Biochemist: The target is an RNA 2',3'-cyclic phosphodiesterase from Aquabacterium, possibly just one domain of it: MDGFEPKSTRLYNLFLALMPDEQAASRAQSLAMQLGPTQGVAVKAARTARFHVTLFHVGNFLDEVPADTLRATNVVAQSMVATPFKVAFDEVGSFKGKPGRLPVVLLGAASPGLMQFQAELDHKMKRAGLTQGEHHRQFTPHLTLFYGRSPLQAQAIEPITWQARDFVLIRSIVGEGVYIEEGRWPLQPE

The starting design is a minibinder of 65 residues: QILNIADMTDDEFEERVEDYFSEYGSSREFIIELWRRFKQGGVSISLEDFLDLLDEAAEQRRAYR

Here is the predicted structure of the unmutated complex.
């Protein structure tokens, strides 16, 4: 018989994203390792595996993601029709954040293909009731490199680019550094 | 250890959360529900570590500015 009954609450974060290809991820990691020390941060290799560009935040969930939510997200994702498009980040800077923990992010990727894809995905997800409330409509594509201790002044970078050929549904186990791929959908070939 | 969430009153916790997440965080209701579950479950973490969890949970909302 168990002499202890541990109680734990798991916090899940569910989102749709683009993942960089290997070359773009490697370049993003190199930049993160270059910038990290200037921000008092040692950037870890495991962070590279979690690089992504968020397309839509489905929600936060305690202990489980409802099966109906996963099923409905799959239906919306399968309905998406688009050809591959370029993602190109040409700037790095900081977002606002908790004091002493500010996201350092790649920026400048608001291209017509990406923005049109995201707008259609956003519309379909919201029509399906798959949102946890939003006050703003403006989408800013970004890739978080690491969290810094102080603001990083915005600066140009040699562009980090790839061709987006699919998109994914990720369930993050918050606080554990774990991403679980819940689904992946290809874009239409040329 | 600085300040443990298990030692905070409801009023202290709610005021602290308001200061940190008014623009970009998770909903107030979700934050309070998570805190209550941690407190009732005897989870002993600092306020700073709890806020780090909330910031991570809100990470993807930063795409909507």
């Amino acid at each position: 018989m168990d002499g202890f009954e541990p109680k734990s609450t798991r916090l899940y974060n569910l989102f749709l994203a683009l993942m960089p290809d290997e070359q773009a991820a490697s370049r993003a990691q190199s930049l993160a390792m270059q910038l990290g020390p200037t921000q008092g941060v040692a950037v870890k290799a495991a962070r590279t595996a979690r690089f992504h560009v968020t397309l839509f935040h489905v929600g936060n969930f305690l202990d489980e993601v409802p099966a109906d939510t996963l099923r409905a997200t799959n239906v919306v994702a399968q309905s998406m029709v688009a050809t591959p498009f370029k993602v190109a980040f040409d700037e790095v800077g900081s977002f606002k954040g908790k004091p002493g923990r500010l996201p350092v992010v790649l920026l400048g990727a608001a291209s017509p293909g990406l923005m049109q894809f995201q707008a259609e995905l956003d519309h379909k997800m919201k029509r399906a009731g798959l949102t946890q409330g939003e006050h703003h409509r403006q989408f800013t594509p970004h890739l978080t490199l690491f969290y810094g201790r102080s603001p990083l002044q915005a600066q140009a970078i040699e562009p980090i680019t790839w061709q987006a050929r699919d998109f994914v549904l990720i369930r993050s186990i918050v606080g554990e550094g774990v991403y679980i791929e819940e689904g992946r959908w290809p874009l239409q070939p040329e | 250890q600085i300040l443990n969430i298990a030692d905070m009153t409801d009023d202290e916790f709610e005021e602290r959360v308001e200061d940190y997440f008014s623009e970009y965080g998770s909903s107030r209701e979700f934050i309070i529900e998570l805190w209550r579950r941690f407190k009732q479950g005897g989870v002993s973490i600092s306020l700073e570590d709890f806020l780090d969890l909330l910031d991570e949970a809100a990470e993807q909302r930063r795409a909507y500015r």

Where does it sit?

Structural biologist: Its second and third helices and its tail lie against the target's strands and neighbouring loops. All structures and outcomes here are computed, not measured, and real binding may differ.

Biochemist: Each mutant builds on the best design so far, the incumbent. What does R37V/E59V/R62L do?

Structural biologist: Binder R37, in helix 2, forms a salt bridge with target D63. In helix 3, E59 and R62 hydrogen-bond to target Y147, and R62 lies against target F95 and P103. Predicted affinity falls sharply. No reliable pose emerges, so lost polar contacts are only a plausible cause.

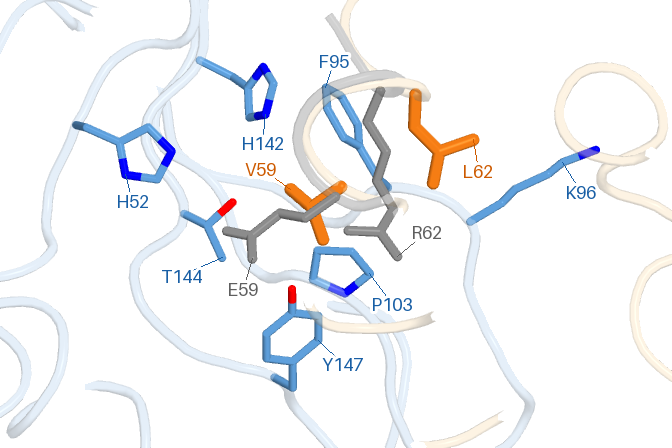
R62L/E59V near target F95, P103 and Y147, with old side chains gray, new ones orange and target residues blue. Here and below, any dashes link polar atoms that lie close in one sampled model; the text follows the consensus of the predictions, so the two can differ.

Biochemist: And L51Y/L53I/A57R/R61Q, all in helix 3?

Structural biologist: L51 touches target K98, L53 and A57 meet target V174, and R61 contacts target H57 and Q132. The mutant is predicted to weaken binding greatly, and cannot be placed with confidence. A57's backbone bonds to target N13 and N60, so arginine may not fit so close in.

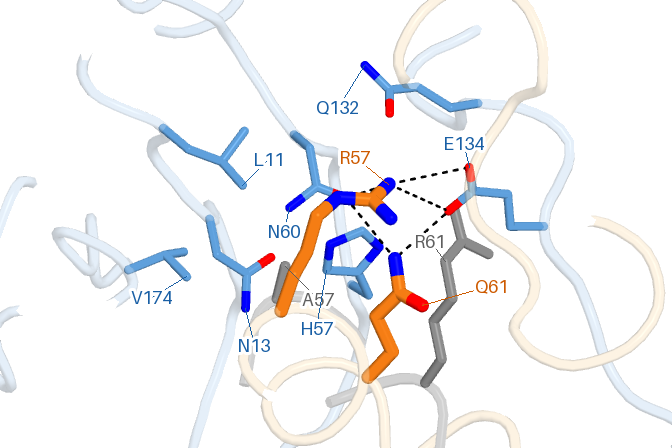
A57R/R61Q near target N13, H57, N60 and V174.

Biochemist: What about Y24W/F30Y?

Structural biologist: Loop residue Y24 grazes target K96, while F30 in helix 2 rests on target L11, N60 and L62. Predicted binding is reduced. W24 reaches target K98, and Y30 hydrogen-bonds to target N60 but leaves both leucines. The hydroxyl may suit that greasy patch poorly.

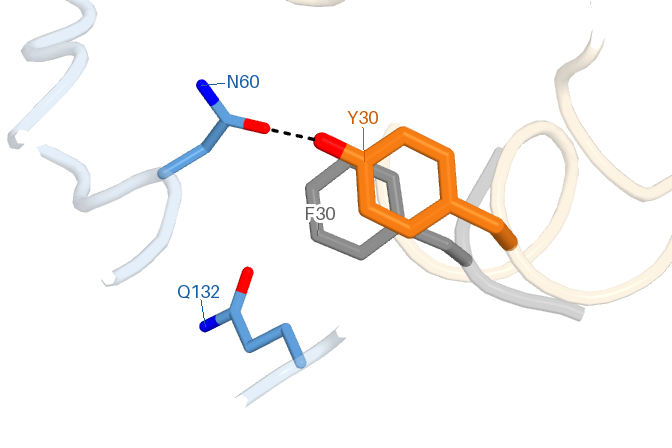
F30Y near target N60 and Q132, with the old binder laid onto the new pose.

Biochemist: How does E48D/D55K/A57V fare?

Structural biologist: In helix 3, E48 and D55 pair with target K98 and R101, and A57 sits against target V174. Predicted affinity drops steeply, with no dependable pose. Lysine could repel the target's basic loop, and valine could crowd the close backbone approach.

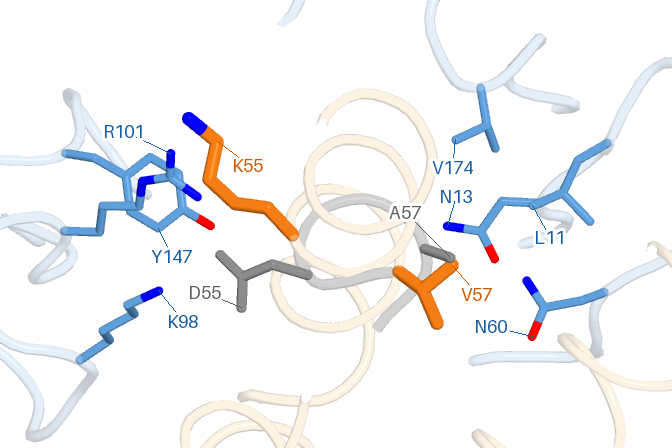
A57V/D55K near target N13, N60, K98 and R101.

Biochemist: And Y20W/R61Q/Y64L?

Structural biologist: Y20 in helix 1 brushes target K98, R61 contacts target H57 and Q132, and tail residue Y64 hydrogen-bonds to target Q118. Predicted binding is much reduced. Q61 keeps hold of target H57, but L64 only skims target F95, and binder A63 leaves target T54 and F139. The tail may have lost an anchor.

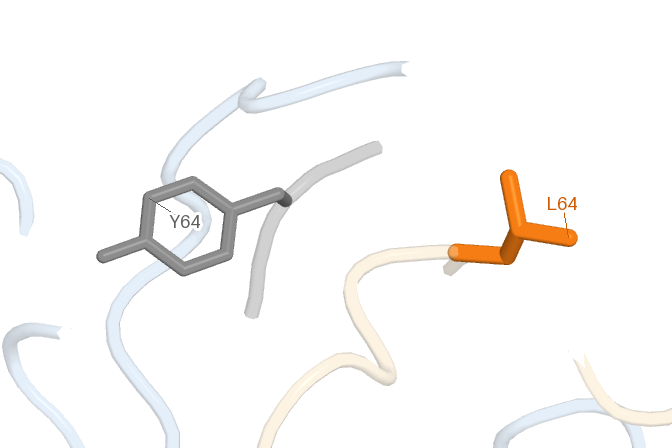
Y64L, with the old binder laid onto the new pose and no target residue close enough to draw.

Biochemist: What happens with G25P/D49R?

Structural biologist: Neither G25, at the start of helix 2, nor D49 in helix 3 has a lasting target contact. Predicted affinity rises, making this the incumbent. P25 rests on target E134, binder S26 gains hydrogen bonds to that glutamate, and R49 grazes target G175. Proline may stiffen the helix start and position the serine.

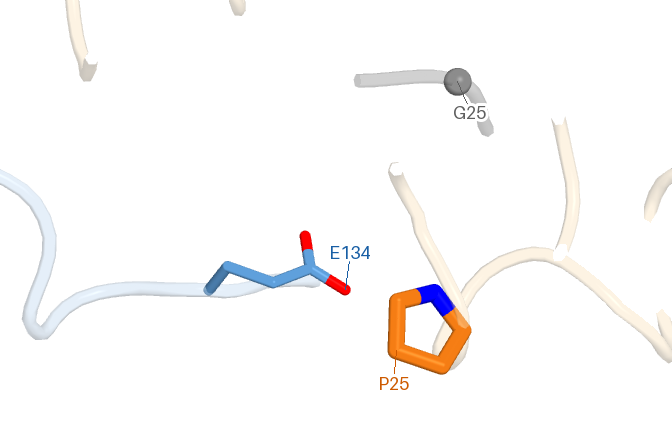
G25P beside target E134, with the old binder laid onto the new pose.

Biochemist: From there, S26Q/E59W/R62A/R65M?

Structural biologist: S26 bonds to target E134, E59 now pairs with target R47, and both R62 and tail residue R65 lean on target F95. This is predicted to weaken binding severely. With no trustworthy pose, I can only suspect the loss of several supports at once.

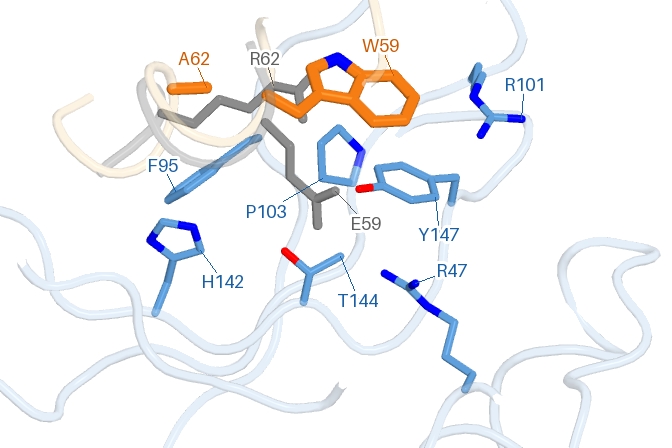
E59W/R62A near target R47, F95 and Y147.

Biochemist: And E23M/S26I/R62E/Y64L?

Structural biologist: E23, ending helix 1, bonds through its backbone to target R137. S26 holds target E134, R62 target Y147, and Y64 target Q118 and D122. Predicted affinity falls a long way. M23 meets target K98 and L64 still touches target R137, but I26 and E62 make only glancing contacts, and binder A63 loses its grip. Lost hydrogen bonds probably contribute.

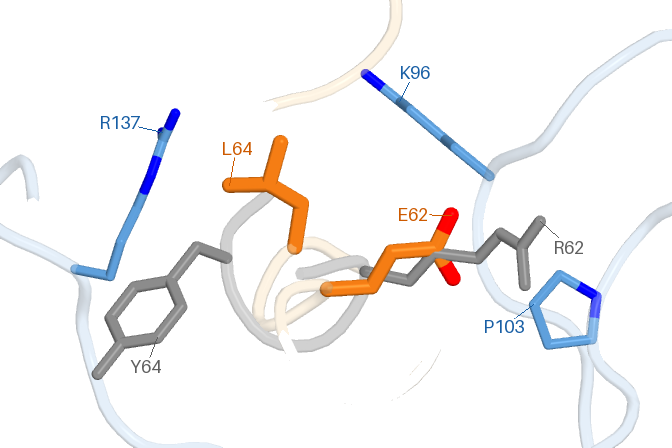
Y64L/R62E near target K96, P103 and R137, with the old binder laid onto the new pose.

Biochemist: What of E23R/S27M/L51Q/Q60P?

Structural biologist: E23 has that backbone bond, S27 in helix 2 has no steady partner, and L51 brushes target K98. Q60, in helix 3, bonds to target N13 and H52 and lies on target F15, T54 and H57. Predicted binding is improved, and this becomes the incumbent. P60 sits on target N13, F15 and H57, while binder E56's backbone and E59 pick up the bonds to target N13 and H52. Proline usually disturbs helices, but its compact ring may fit here, though the other changes could share the credit.

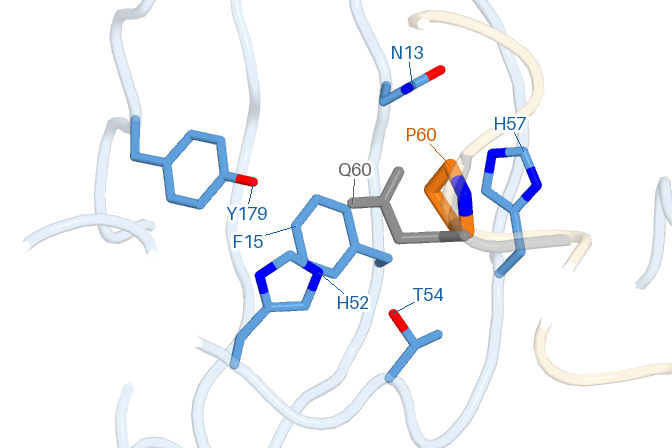
Q60P among target N13, F15, H52, T54 and H57.

Biochemist: How about R23E/Y64N?

Structural biologist: R23's backbone bonds to target R137. Y64 now nestles among target E134, H135, R137 and F139, making several hydrogen bonds. Predicted binding is greatly reduced. N64 shifts to target F95 and T140, and E23 hardly reaches target R137. Asparagine is probably too small to fill the tyrosine's place.

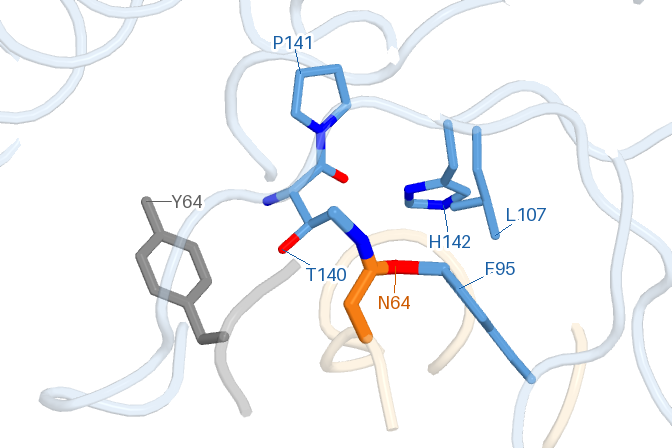
Y64N near target F95 and T140, with the old binder laid onto the new pose.

Biochemist: And R61L/R62Y?

Structural biologist: R61 bonds to target H57, N60 and Q132 and pairs with target E134, while R62 lies across target F95, P103 and Y147. Predicted binding is essentially unchanged, so the incumbent stays. L61 rests on target H57 and E134, and Y62 keeps the arginine's partners, adding target H142. Packing seems to matter more than charge here.

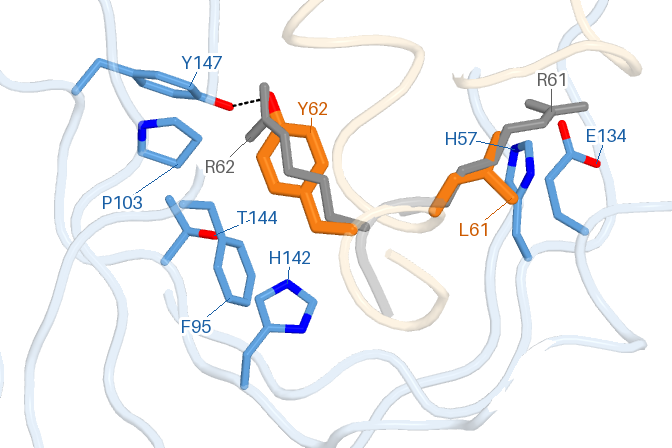
R62Y/R61L near target H57, F95, E134 and Y147.

Biochemist: What does Y24K/S26R/E56L do?

Structural biologist: Y24 grazes target E134, S26 bonds to target Q132 and E134, and E56 in helix 3 contacts target N13, V174 and G175. Predicted affinity plunges, and the pose is uncertain. Arginine may overfill the serine's space, and leucine's side chain cannot bond to target G175.

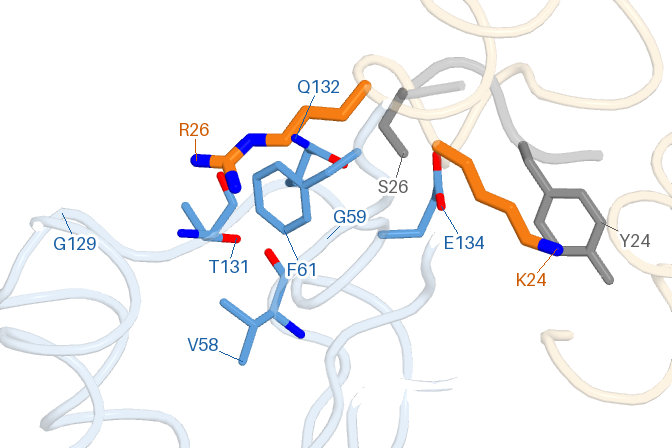
S26R/Y24K near target Q132 and E134, with the mutant laid onto the earlier design's pose.

Biochemist: And L34V/D55E/R61L?

Structural biologist: L34 in helix 2 lightly touches target T9, L11 and L62, D55 skims target K98 and R101, and R61 has its polar network around target H57. The mutant is predicted to strengthen binding and takes over as incumbent. V34 settles on target L11 and L62, E55 on target K98, and L61 on target H57 and E134. Binder E48 also regains its salt bridge to target K98. Since R61L brings no gain alongside R62Y, the other two changes may matter more, but neither is isolated.

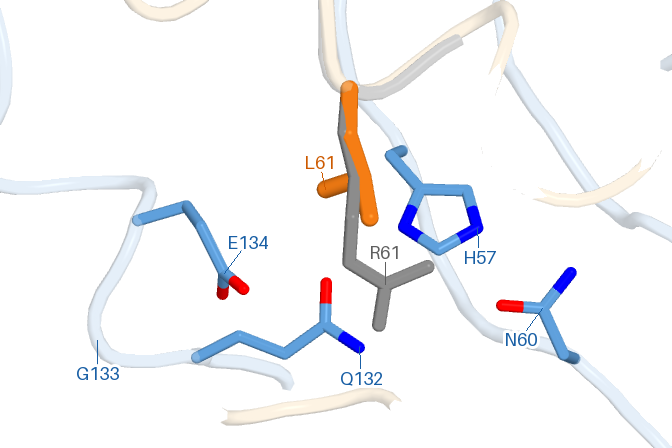
R61L near target H57, N60, Q132 and E134.

Biochemist: What about E55W/L61N/R65W?

Structural biologist: E55 and L61 have those new contacts, and R65 lies on target F95 and T140, its backbone bonded to target Q138. Predicted affinity falls markedly. W55 meets target G97 and K98, and N61 bonds to target H57, but W65 only brushes target K96 and R137. A dislodged tail may be part of the cost.

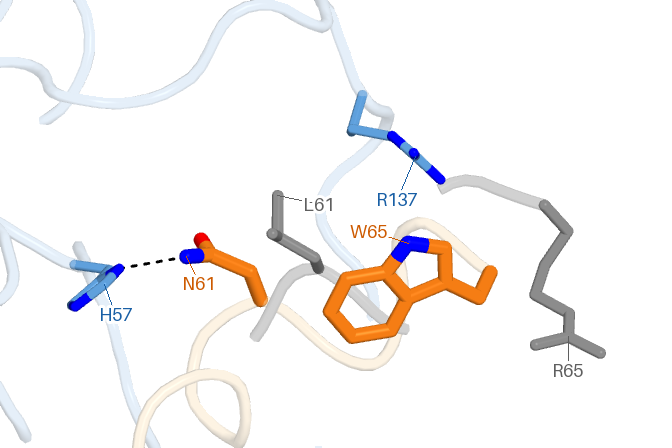
R65W/L61N near target H57 and R137, with the old binder laid onto the new pose.

Biochemist: And Y24F/R62Y?

Structural biologist: Y24 skims target E134 and R137, while R62 covers target F95, P103 and Y147. Predicted affinity holds about level, and neither change is kept. F24 stays peripheral, and Y62 covers target F95, G97 and P103. A ring can apparently replace the arginine's long side chain.

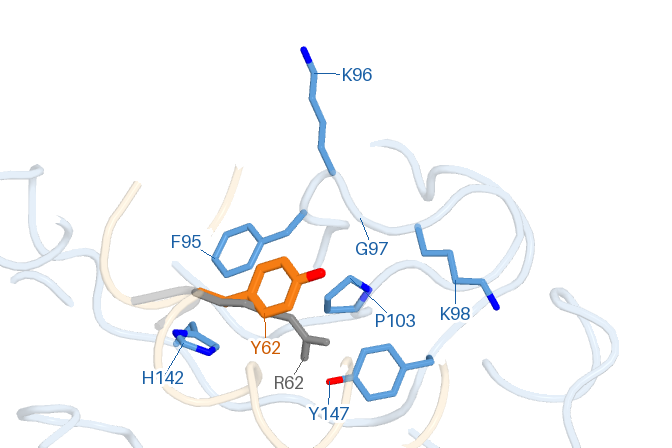
R62Y near target F95, G97, P103 and Y147.

Biochemist: How does F38M/V43E fare?

Structural biologist: F38 in helix 2 touches target T9, and loop residue V43 has no stable contact. Predicted binding is about the same, leaving the incumbent in place. M38 still touches target T9, and E43 bonds to that threonine's backbone, perhaps gaining little over bonding to water.

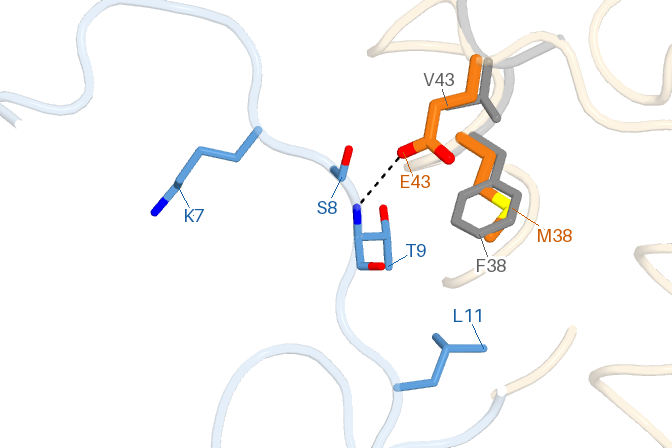
F38M/V43E near target S8, T9 and L11.

Biochemist: And R23E/I31V/E59D?

Structural biologist: R23's backbone bonds to target R137, I31 in helix 2 has no steady target partner, and E59 bonds to target H52. These changes are predicted to weaken binding substantially. E23 keeps the backbone bond, but D59 switches to target Y147, and binder P60, L61 and R62 each lose a packing contact. The shorter acid may pull this stretch out of place, though the charge reversal could also contribute.

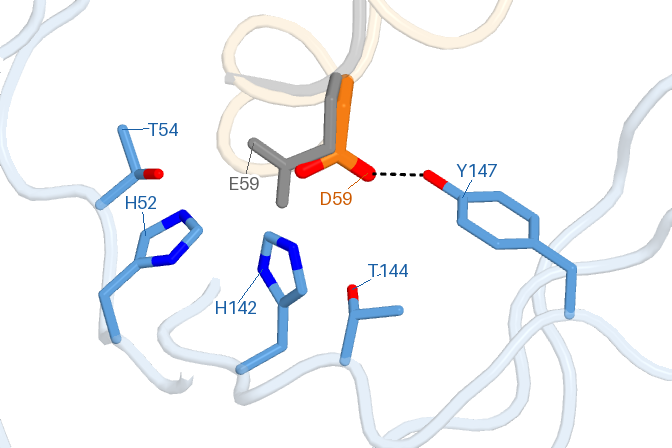
E59D near target H52, T54 and Y147.

Biochemist: What happens with P25I/P60F/L61M?

Structural biologist: P25 and L61 touch target E134, and P60 fits against target N13, F15, T54 and H57. Predicted binding is drastically reduced, with no convincing pose. Phenylalanine may be too bulky for the proline's niche.

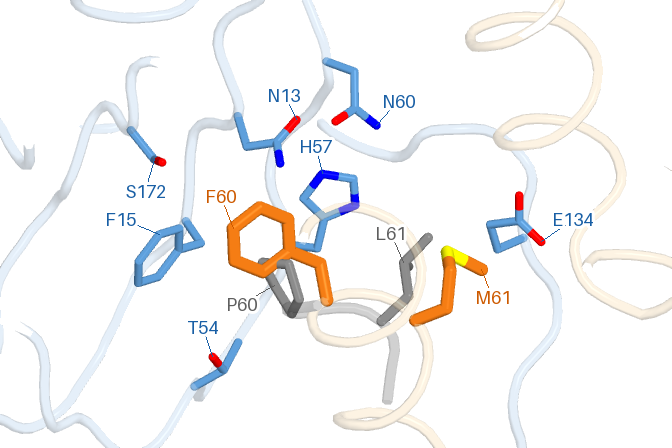
P60F/L61M near target N13, F15, H57 and E134.

Biochemist: Which design comes out best overall?

Structural biologist: The one carrying G25P/D49R, E23R/S27M/L51Q/Q60P and L34V/D55E/R61L. Its predicted binding is far better than the starting design's, and its interface is modelled with confidence: QILNIADMTDDEFEERVEDYFSRYPSMREFIIEVWRRFKQGGVSISLERFQDLLEEAAEPLRAYR

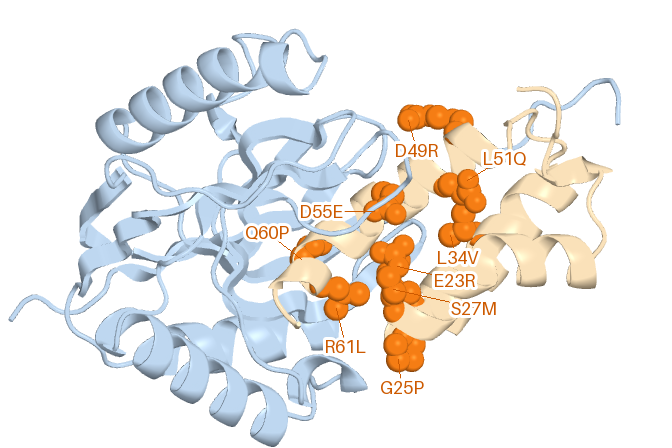
The whole final complex, with the target pale blue, the binder pale orange and side chains that differ from the start as orange spheres.

Biochemist: So what does this target want from a binder?

Structural biologist: The predictions favor a close fit from the end of helix 3 through the tail. That means compact A57 and P60 against the target's strands, E59 reaching target H52, leucine or arginine at 61 over target H57, and arginine or tyrosine at 62 over target F95 and P103. In the tail, they favor Y64 beside target H135 and R137, flanked by backbone bonds from A63 and R65.

Elsewhere, they favor P25 and a small, polar S26 at target E134, nonpolar F30 and V34 on target L11 and L62, and acidic binder residues at 48, 52 and 55 around target K98. Binder positions 38 and 43 appear more tolerant. The predictions argue against bulk at binder positions 26, 57 and 60, a shortened acid at 59, and loss of the ring at 64, although each of these lessons is inferred from changes made together.